The target is a bacterial HIT domain-containing protein.

Target sequence: MSDCLFCKLVSGEIPSAKVYEDDVCYAFDDIEPEAPVHTLIVPKKHYANLQDDVPPELLGHLLSVVPKVAELKGVDKTGFRCVINTGEDSAATVAHLHIHMLGGVKMGRFTFENSQRAE

Starting minibinder sequence: SLEGMSDKELVEEIFRLPPDDPHAERIFDELLRRNPERYPKATGSSLAKIMRGNPAMARYLRKFLEQLARQ

The predicted pose of the binder on its target:
Amino acid sequence: MSDCLFCKLVSGEIPSAKVYEDDVCYAFDDIEPEAPVHTLIVPKKHYANLQDDVPPELLGHLLSVVPKVAELKGVDKTGFRCVINTGEDSAATVAHLHIHMLGGVKMGRFTFENSQRAE
Amino acid sequence: SLEGMSDKELVEEIFRLPPDDPHAERIFDELLRRNPERYPKATGSSLAKIMRGNPAMARYLRKFLEQLARQ
Repeated sequence: MSDCLFCKLVSGEIPSAKVYEDDVCYAFDDIEPEAPVHTLIVPKKHYANLQDDVPPELLGHLLSVVPKVAELKGVDKTGFRCVINTGEDSAATVAHLHIHMLGGVKMGRFTFENSQRAE
Repeated sequence: SLEGMSDKELVEEIFRLPPDDPHAERIFDELLRRNPERYPKATGSSLAKIMRGNPAMARYLRKFLEQLARQ
């Protein structure tokens, strides 16, 4: 996992805008945010995505950290949206499991107006 | 001297240097010295190596430095 960007952010080999850390997870602000608050919550152990045989207790822990991160980022009362992307249709880019927490703006409902798969 | 330069000035100097310039390591060391708890496993050498290595990681580090320079 030495070639994983997120593993290097977790280890501190590459600097990050750290928000939260515990024994098994790490949270940091996205360097190219899609919302005024855009924080990523990741496991410290490398799993490529949700389909990578991730222990259920780790998934539960990752989600349980989100309310704390929301408080730290000031979106706990106004609201936030969590997204986990898997596969090409979701525009997943980094192959290290991460939860996007988006907030700080009123967000629309789920709509998909454009398609990159024309056929 | 490096001690007299702002974070912005240090970052601008990093971006001016060729990727393999040995001076980059010294500039990274000064940035790290200013906030040692923020970069627990990074060294000036390790960051300089990232800038000349994997393109995706170098791109990420450049964007991080750009944000640092704006503060």

All structures and effects on binding described here were computed, not measured.

## Variant 1: K63->W and Q67->F

K63->W and Q67->F, applied to the starting binder, yielded a much looser predicted binder. On binder helix 4, K63 had formed a salt bridge with target E32, Q67 had hydrogen-bonded to the backbone of target I31, and both had rested against I31. The variant could not be placed reliably, so the loss of these polar links was only a plausible cause. The starting design remained the reference.

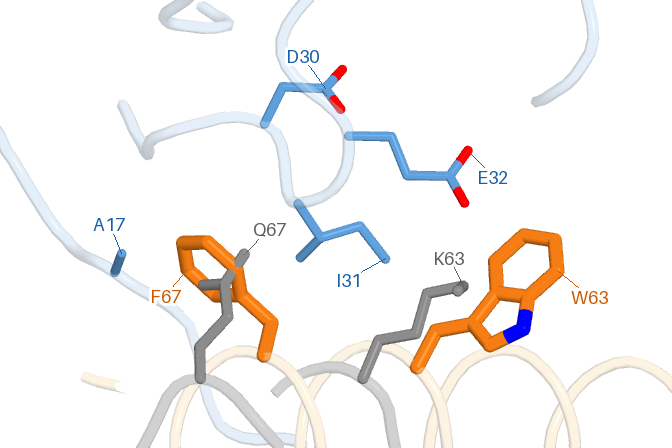
Binder K63->W and Q67->F near target A17, D30, I31 and E32, with old side chains gray, new ones orange and target residues blue. Only one of the repeated predictions is pictured each time, with dashes for its possible hydrogen bonds; the text goes by what most predictions agree on, which may be fewer bonds.

## Variant 2: P40->L and Y60->T

Once P40->L and Y60->T were made, the binder was predicted to grip far more loosely than the reference. Binder loop residue P40 had touched target G12, while Y60 on helix 4 had covered target L5, L9, I14 and I31. Threonine was probably too small for that hydrophobic patch, but no dependable complex emerged, and either swap could have been responsible.

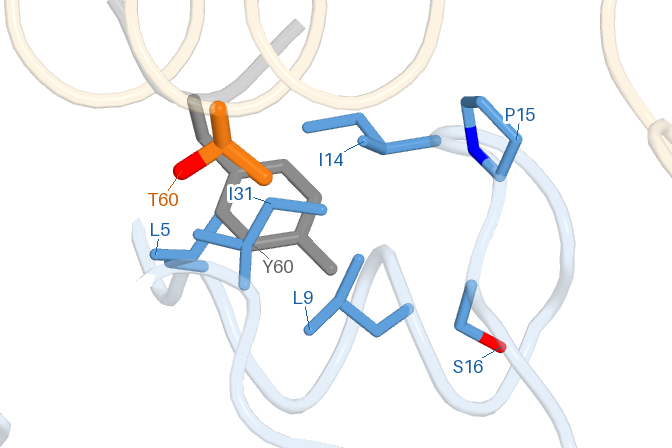
Binder Y60->T near target L5, L9, I14 and I31.

## Variant 3: L47->N

The L47->N variant's computed affinity was far below the reference's. L47, on binder helix 3, had only grazed target E13 and P15, and the variant's binding position was uncertain. Such faint contacts did not explain the drop, though a polar side chain may have disturbed the binder's own packing.

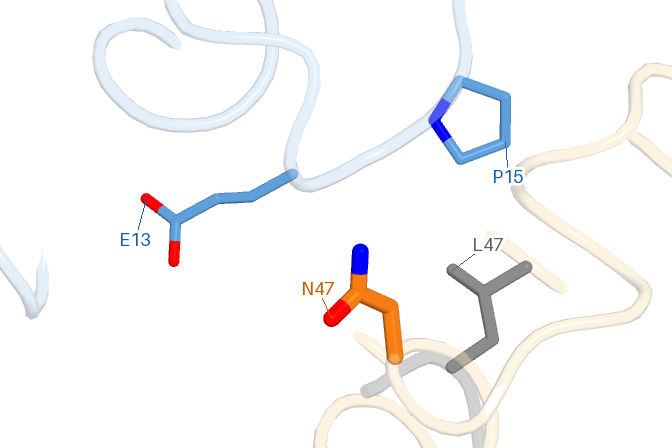
Binder L47->N near target E13 and P15.

## Variant 4: K41->N

The predicted binding verdict on K41->N was a large improvement. In the binder's loop, lysine had leaned on target S11. Asparagine instead lay against target G12 and shared a backbone-to-backbone hydrogen bond with it. Because that bond used the main chain, asparagine may have helped by favoring a suitable loop shape. This variant became the reference.

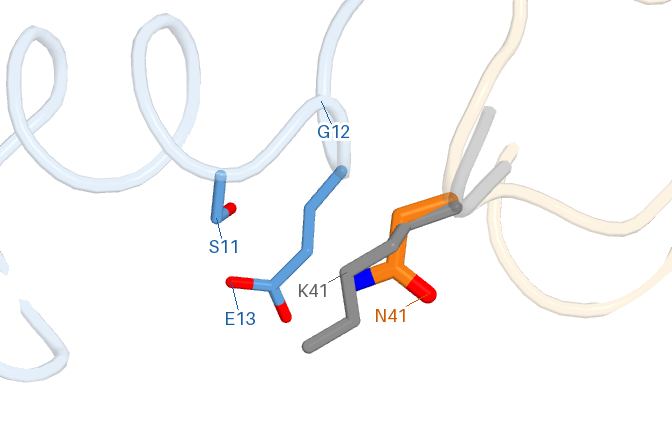
Binder K41->N near target S11, G12 and E13.

## Variant 5: N41->H

With N41->H applied, modelled binding was sharply reduced. Histidine lost the backbone bond to target G12 and only skimmed target S11, G12 and E13. Polarity alone was apparently insufficient, and the bulkier ring may have kept the loop from settling. N41 was kept.

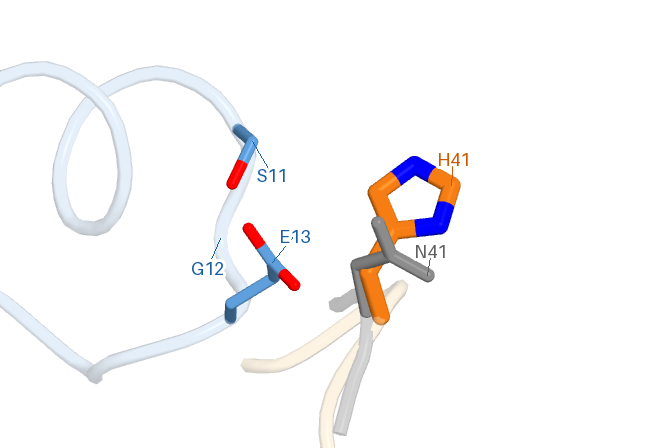
Binder N41->H near target S11, G12 and E13.

## Variant 6: M57->H

M57->H yielded a tighter predicted binder. On binder helix 4, histidine preserved methionine's packing against target D3, L5, K8 and I14 and added hydrogen bonds to the backbone of D3 and L5. Binder N54 also gained a hydrogen bond to target D3. The ring's nitrogens seemed to suit a site where backbone polar groups bordered hydrophobic side chains. This variant, carrying N41 and H57, became the reference.

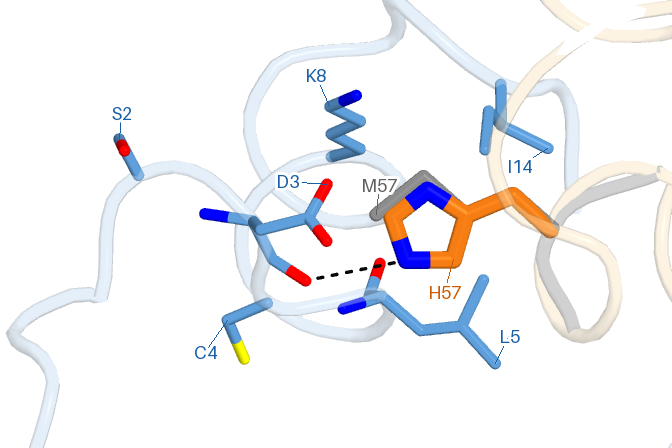
Binder M57->H near target D3, L5, K8 and I14.

## Variant 7: I50->A and Q67->R

Once I50->A and Q67->R were made, the expected grip was far looser than the reference's. Alanine on binder helix 3 still met target I14, though with less surface to offer. Arginine stayed against target I31 but lost glutamine's bond to its backbone. Binder P40 also left target G12, and new bonds from binder A42 and S46 to the backbone of target G12 and E13 evidently did not compensate.

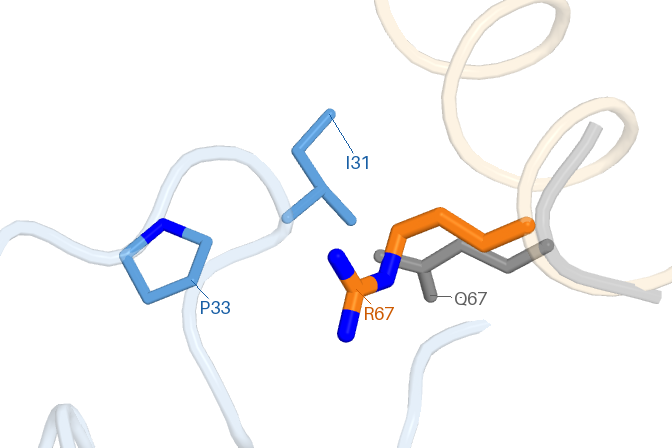
Binder Q67->R near target I31 and P33.

## Variant 8: I50->L and K63->Q

The variant with I50->L and K63->Q had lower predicted affinity than the reference. Leucine still touched target I14, while glutamine traded the salt bridge to target E32 for a hydrogen bond. Binder R59 lost its own bridge to E32, and binder H57 its bond to target L5. Lost charge pairing, the altered branching at position 50, or both could have been responsible.

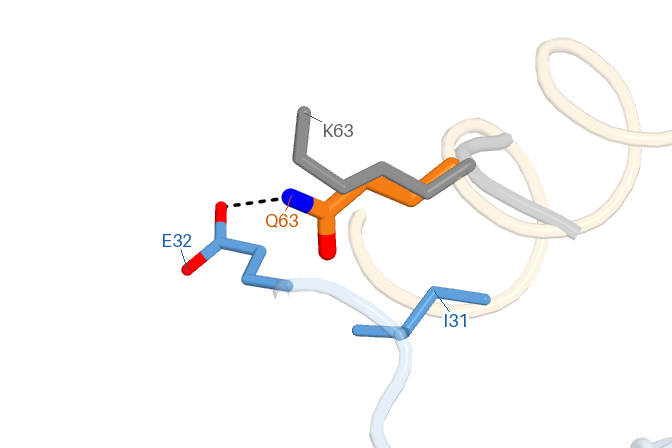
Binder K63->Q near target I31 and E32.

## Variant 9: N41->K and N54->M

For N41->K with N54->M, the computed verdict was worse binding. Lysine touched target S11 and G12 without asparagine's hydrogen bonds to their backbone, and binder P40 slipped off G12. Methionine, also in a binder loop, replaced the hydrogen bond to target D3 with simple packing. Both swaps removed polar links, so neither could be blamed alone.

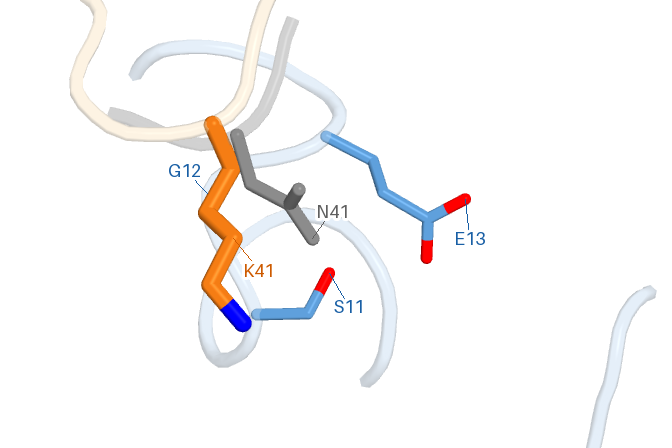
Binder N41->K near target S11, G12 and E13.

## Variant 10: L47->W

With L47->W applied, predicted binding was reduced. Tryptophan reached further than leucine, bonding to the backbone of target E13 and resting on target P15. However, binder P40 and N41 both stopped packing against target G12, suggesting that the large ring made its contacts at the loop's expense.

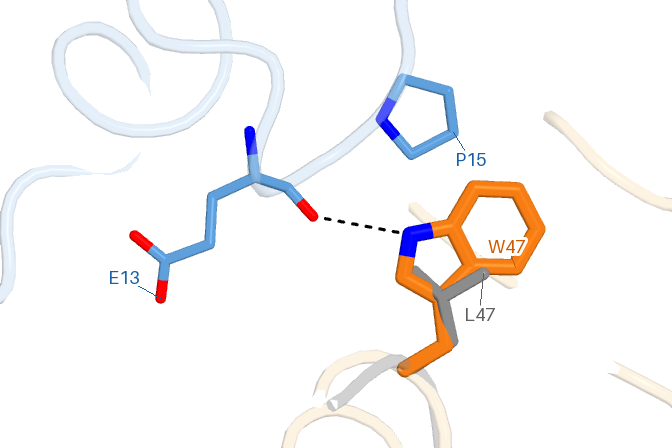
Binder L47->W near target E13 and P15.

## Variant 11: R38->E and Y60->S

R38->E and Y60->S yielded a much looser modelled binder. Binder loop position 38 made only glancing contact near target P15 with either side chain. Serine at 60 kept target L5 but lost L9, I14 and I31. Uncovering this hydrophobic patch was the likelier cause, although the charge reversal was not tested separately.

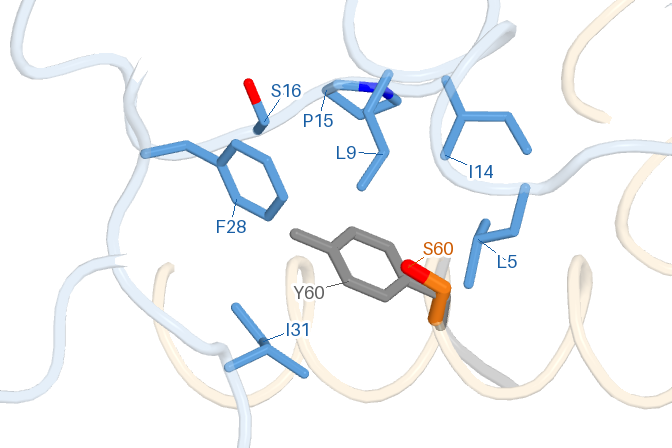
Binder Y60->S near target L5, L9, I14 and I31.

## Variant 12: S46->G

Once S46->G was made, the binder was expected to grip about as tightly as the reference. Neither residue at this helix 3 position engaged the target consistently. Binder A42 gained a backbone bond to target G12 while binder P40 lost contact there, perhaps an even trade. The swap was not carried forward.

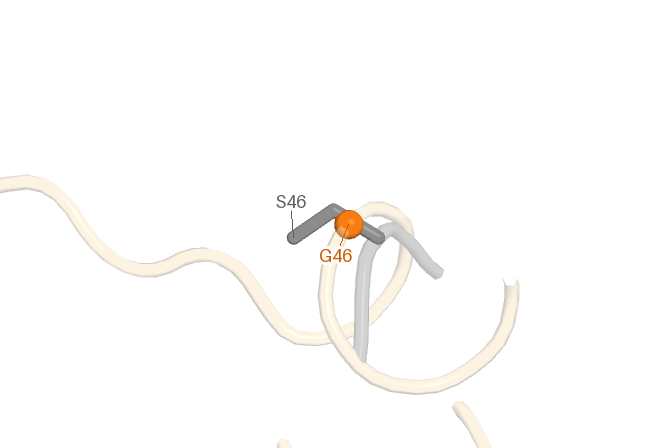
Binder S46->G, with no target residue close enough to draw.

## Variant 13: I50->A

The I50->A variant's predicted affinity was far lower than the reference's, so this swap was damaging even without Q67->R. Alanine still touched target I14 but presumably filled the space less fully than isoleucine. The binder's loop also rearranged: N41 met target S11, A42 bonded to target G12, and P40 left G12.

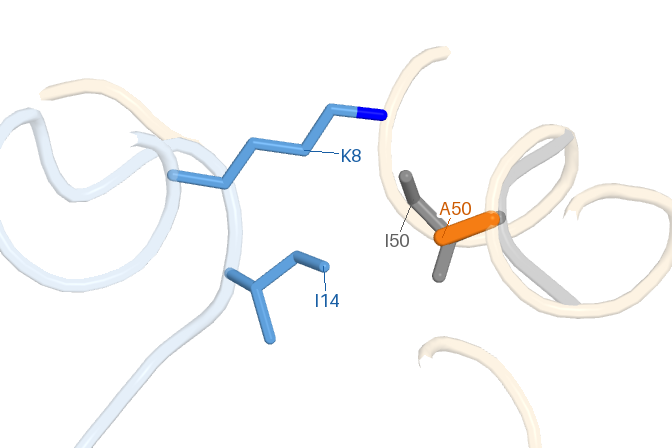
Binder I50->A near target K8 and I14.

## Variant 14: H57->R and F64->L

The modelled verdict on H57->R with F64->L was much worse binding. Arginine gained a salt bridge to target D3 but lost the bond to target L5 and the packing against K8. Leucine on binder helix 4 kept phenylalanine's contacts with target P15 and S16 and added I31.

Elsewhere, binder L47 and Y60 gained contacts with target P15, but binder N54 and Q67 lost their hydrogen bonds and P40 its packing. The scattered losses apparently outweighed the gains, with neither swap singled out.

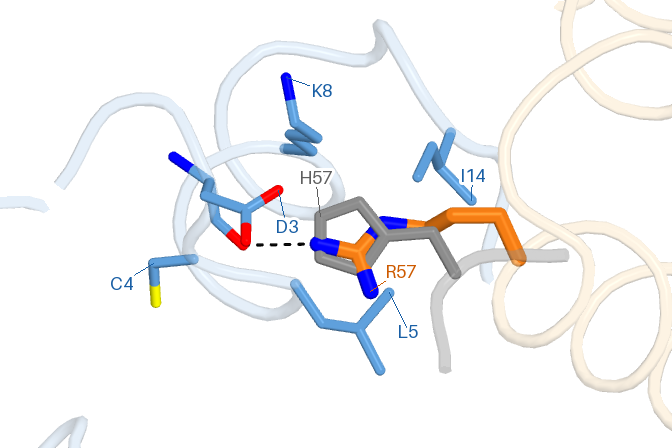
Binder H57->R near target D3, L5, K8 and I14.

## Variant 15: H23->R

With H23->R applied, predicted binding was roughly maintained. This position on binder helix 2 had no lasting target contact before or after, consistent with the lack of effect. The reference stayed unchanged.

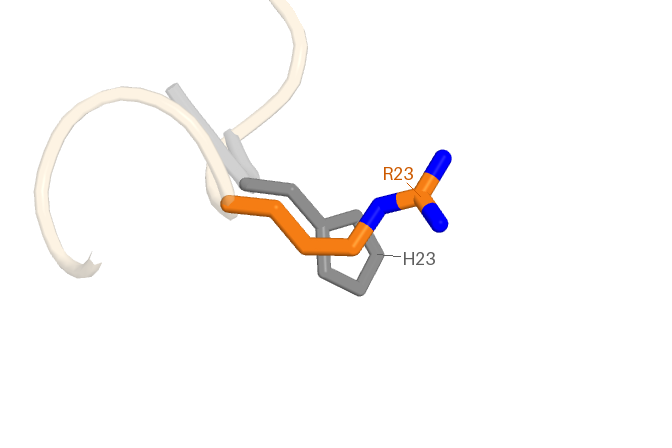
Binder H23->R, with no target residue close enough to draw.

## Variant 16: H23->R and L32->I

H23->R and L32->I together yielded a tighter predicted binder. Neither helix 2 position engaged the target steadily, so contacts did not explain the gain. Since H23->R alone had been neutral, L32->I appeared to matter, by itself or with R23, possibly through the binder's internal packing. Both swaps entered the reference.

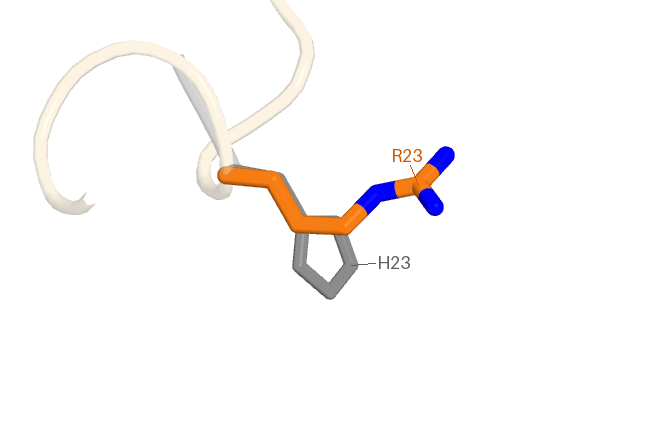
Binder H23->R in the paired variant, with no target residue close enough to draw.

## Variant 17: R59->L and F64->Y

Once R59->L and F64->Y were made, the computed grip was about as tight as the reference's. On binder helix 4, leucine gave up the salt bridge to target E32, while tyrosine kept the ring against target P15 and S16. Either that bridge was dispensable or tyrosine offset its loss. Neither swap was kept.

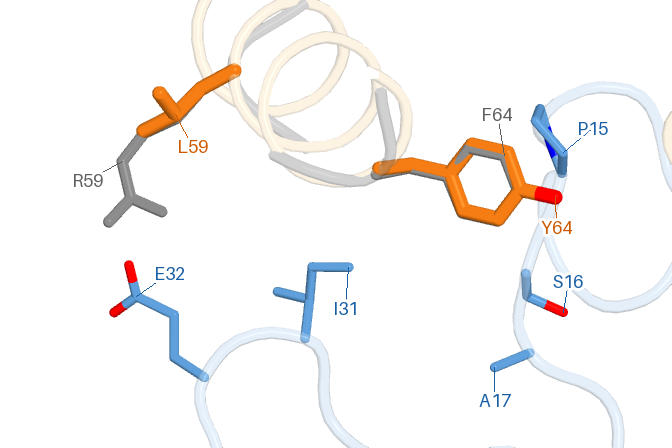
Binder F64->Y and R59->L near target P15, S16, I31 and E32.

## The resulting design

The best design was variant 16, which carried H23->R, L32->I, K41->N and M57->H. It was predicted to bind far better than the starting binder, with a confidently modelled interface.

Final sequence: SLEGMSDKELVEEIFRLPPDDPRAERIFDELIRRNPERYPNATGSSLAKIMRGNPAHARYLRKFLEQLARQ

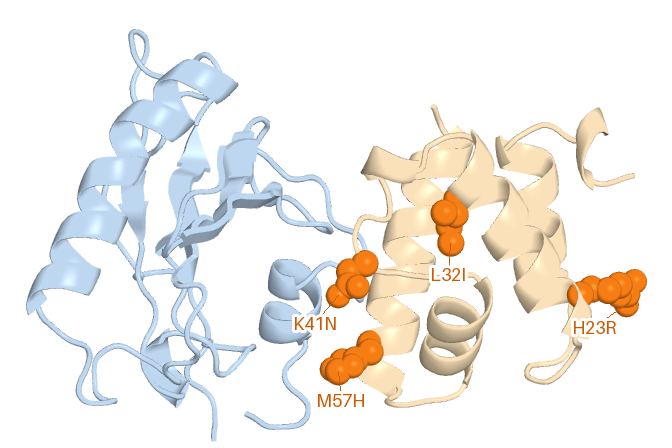
The final complex, with the target pale blue, the binder pale orange and side chains that differ from the start as orange spheres.

## What the predictions favored

The predictions favored hydrophobic cover over target L5, L9, I14, P15 and I31. On the binder, this meant isoleucine's bulk at 50 and probably a large aromatic at 60, supported by Y39, L61 and a ring at 64.

Around that patch, they favored well-fitted polar residues. Binder N41 bonded to the backbone of target S11 and G12, and binder H57 to that of target D3 and L5, and each improved predicted binding as a single swap. Paired swaps gave weaker support for keeping binder N54 against target D3, Q67 against the backbone of target I31, and positively charged K63 against target E32.

The changes to avoid were alanine at 50, lysine or histidine at 41, asparagine or tryptophan at 47, and probably small polar residues at 60. New contacts did not ensure better predicted binding when existing ones were displaced, and positions outside the steady interface, such as 32 and 47, still appeared to matter.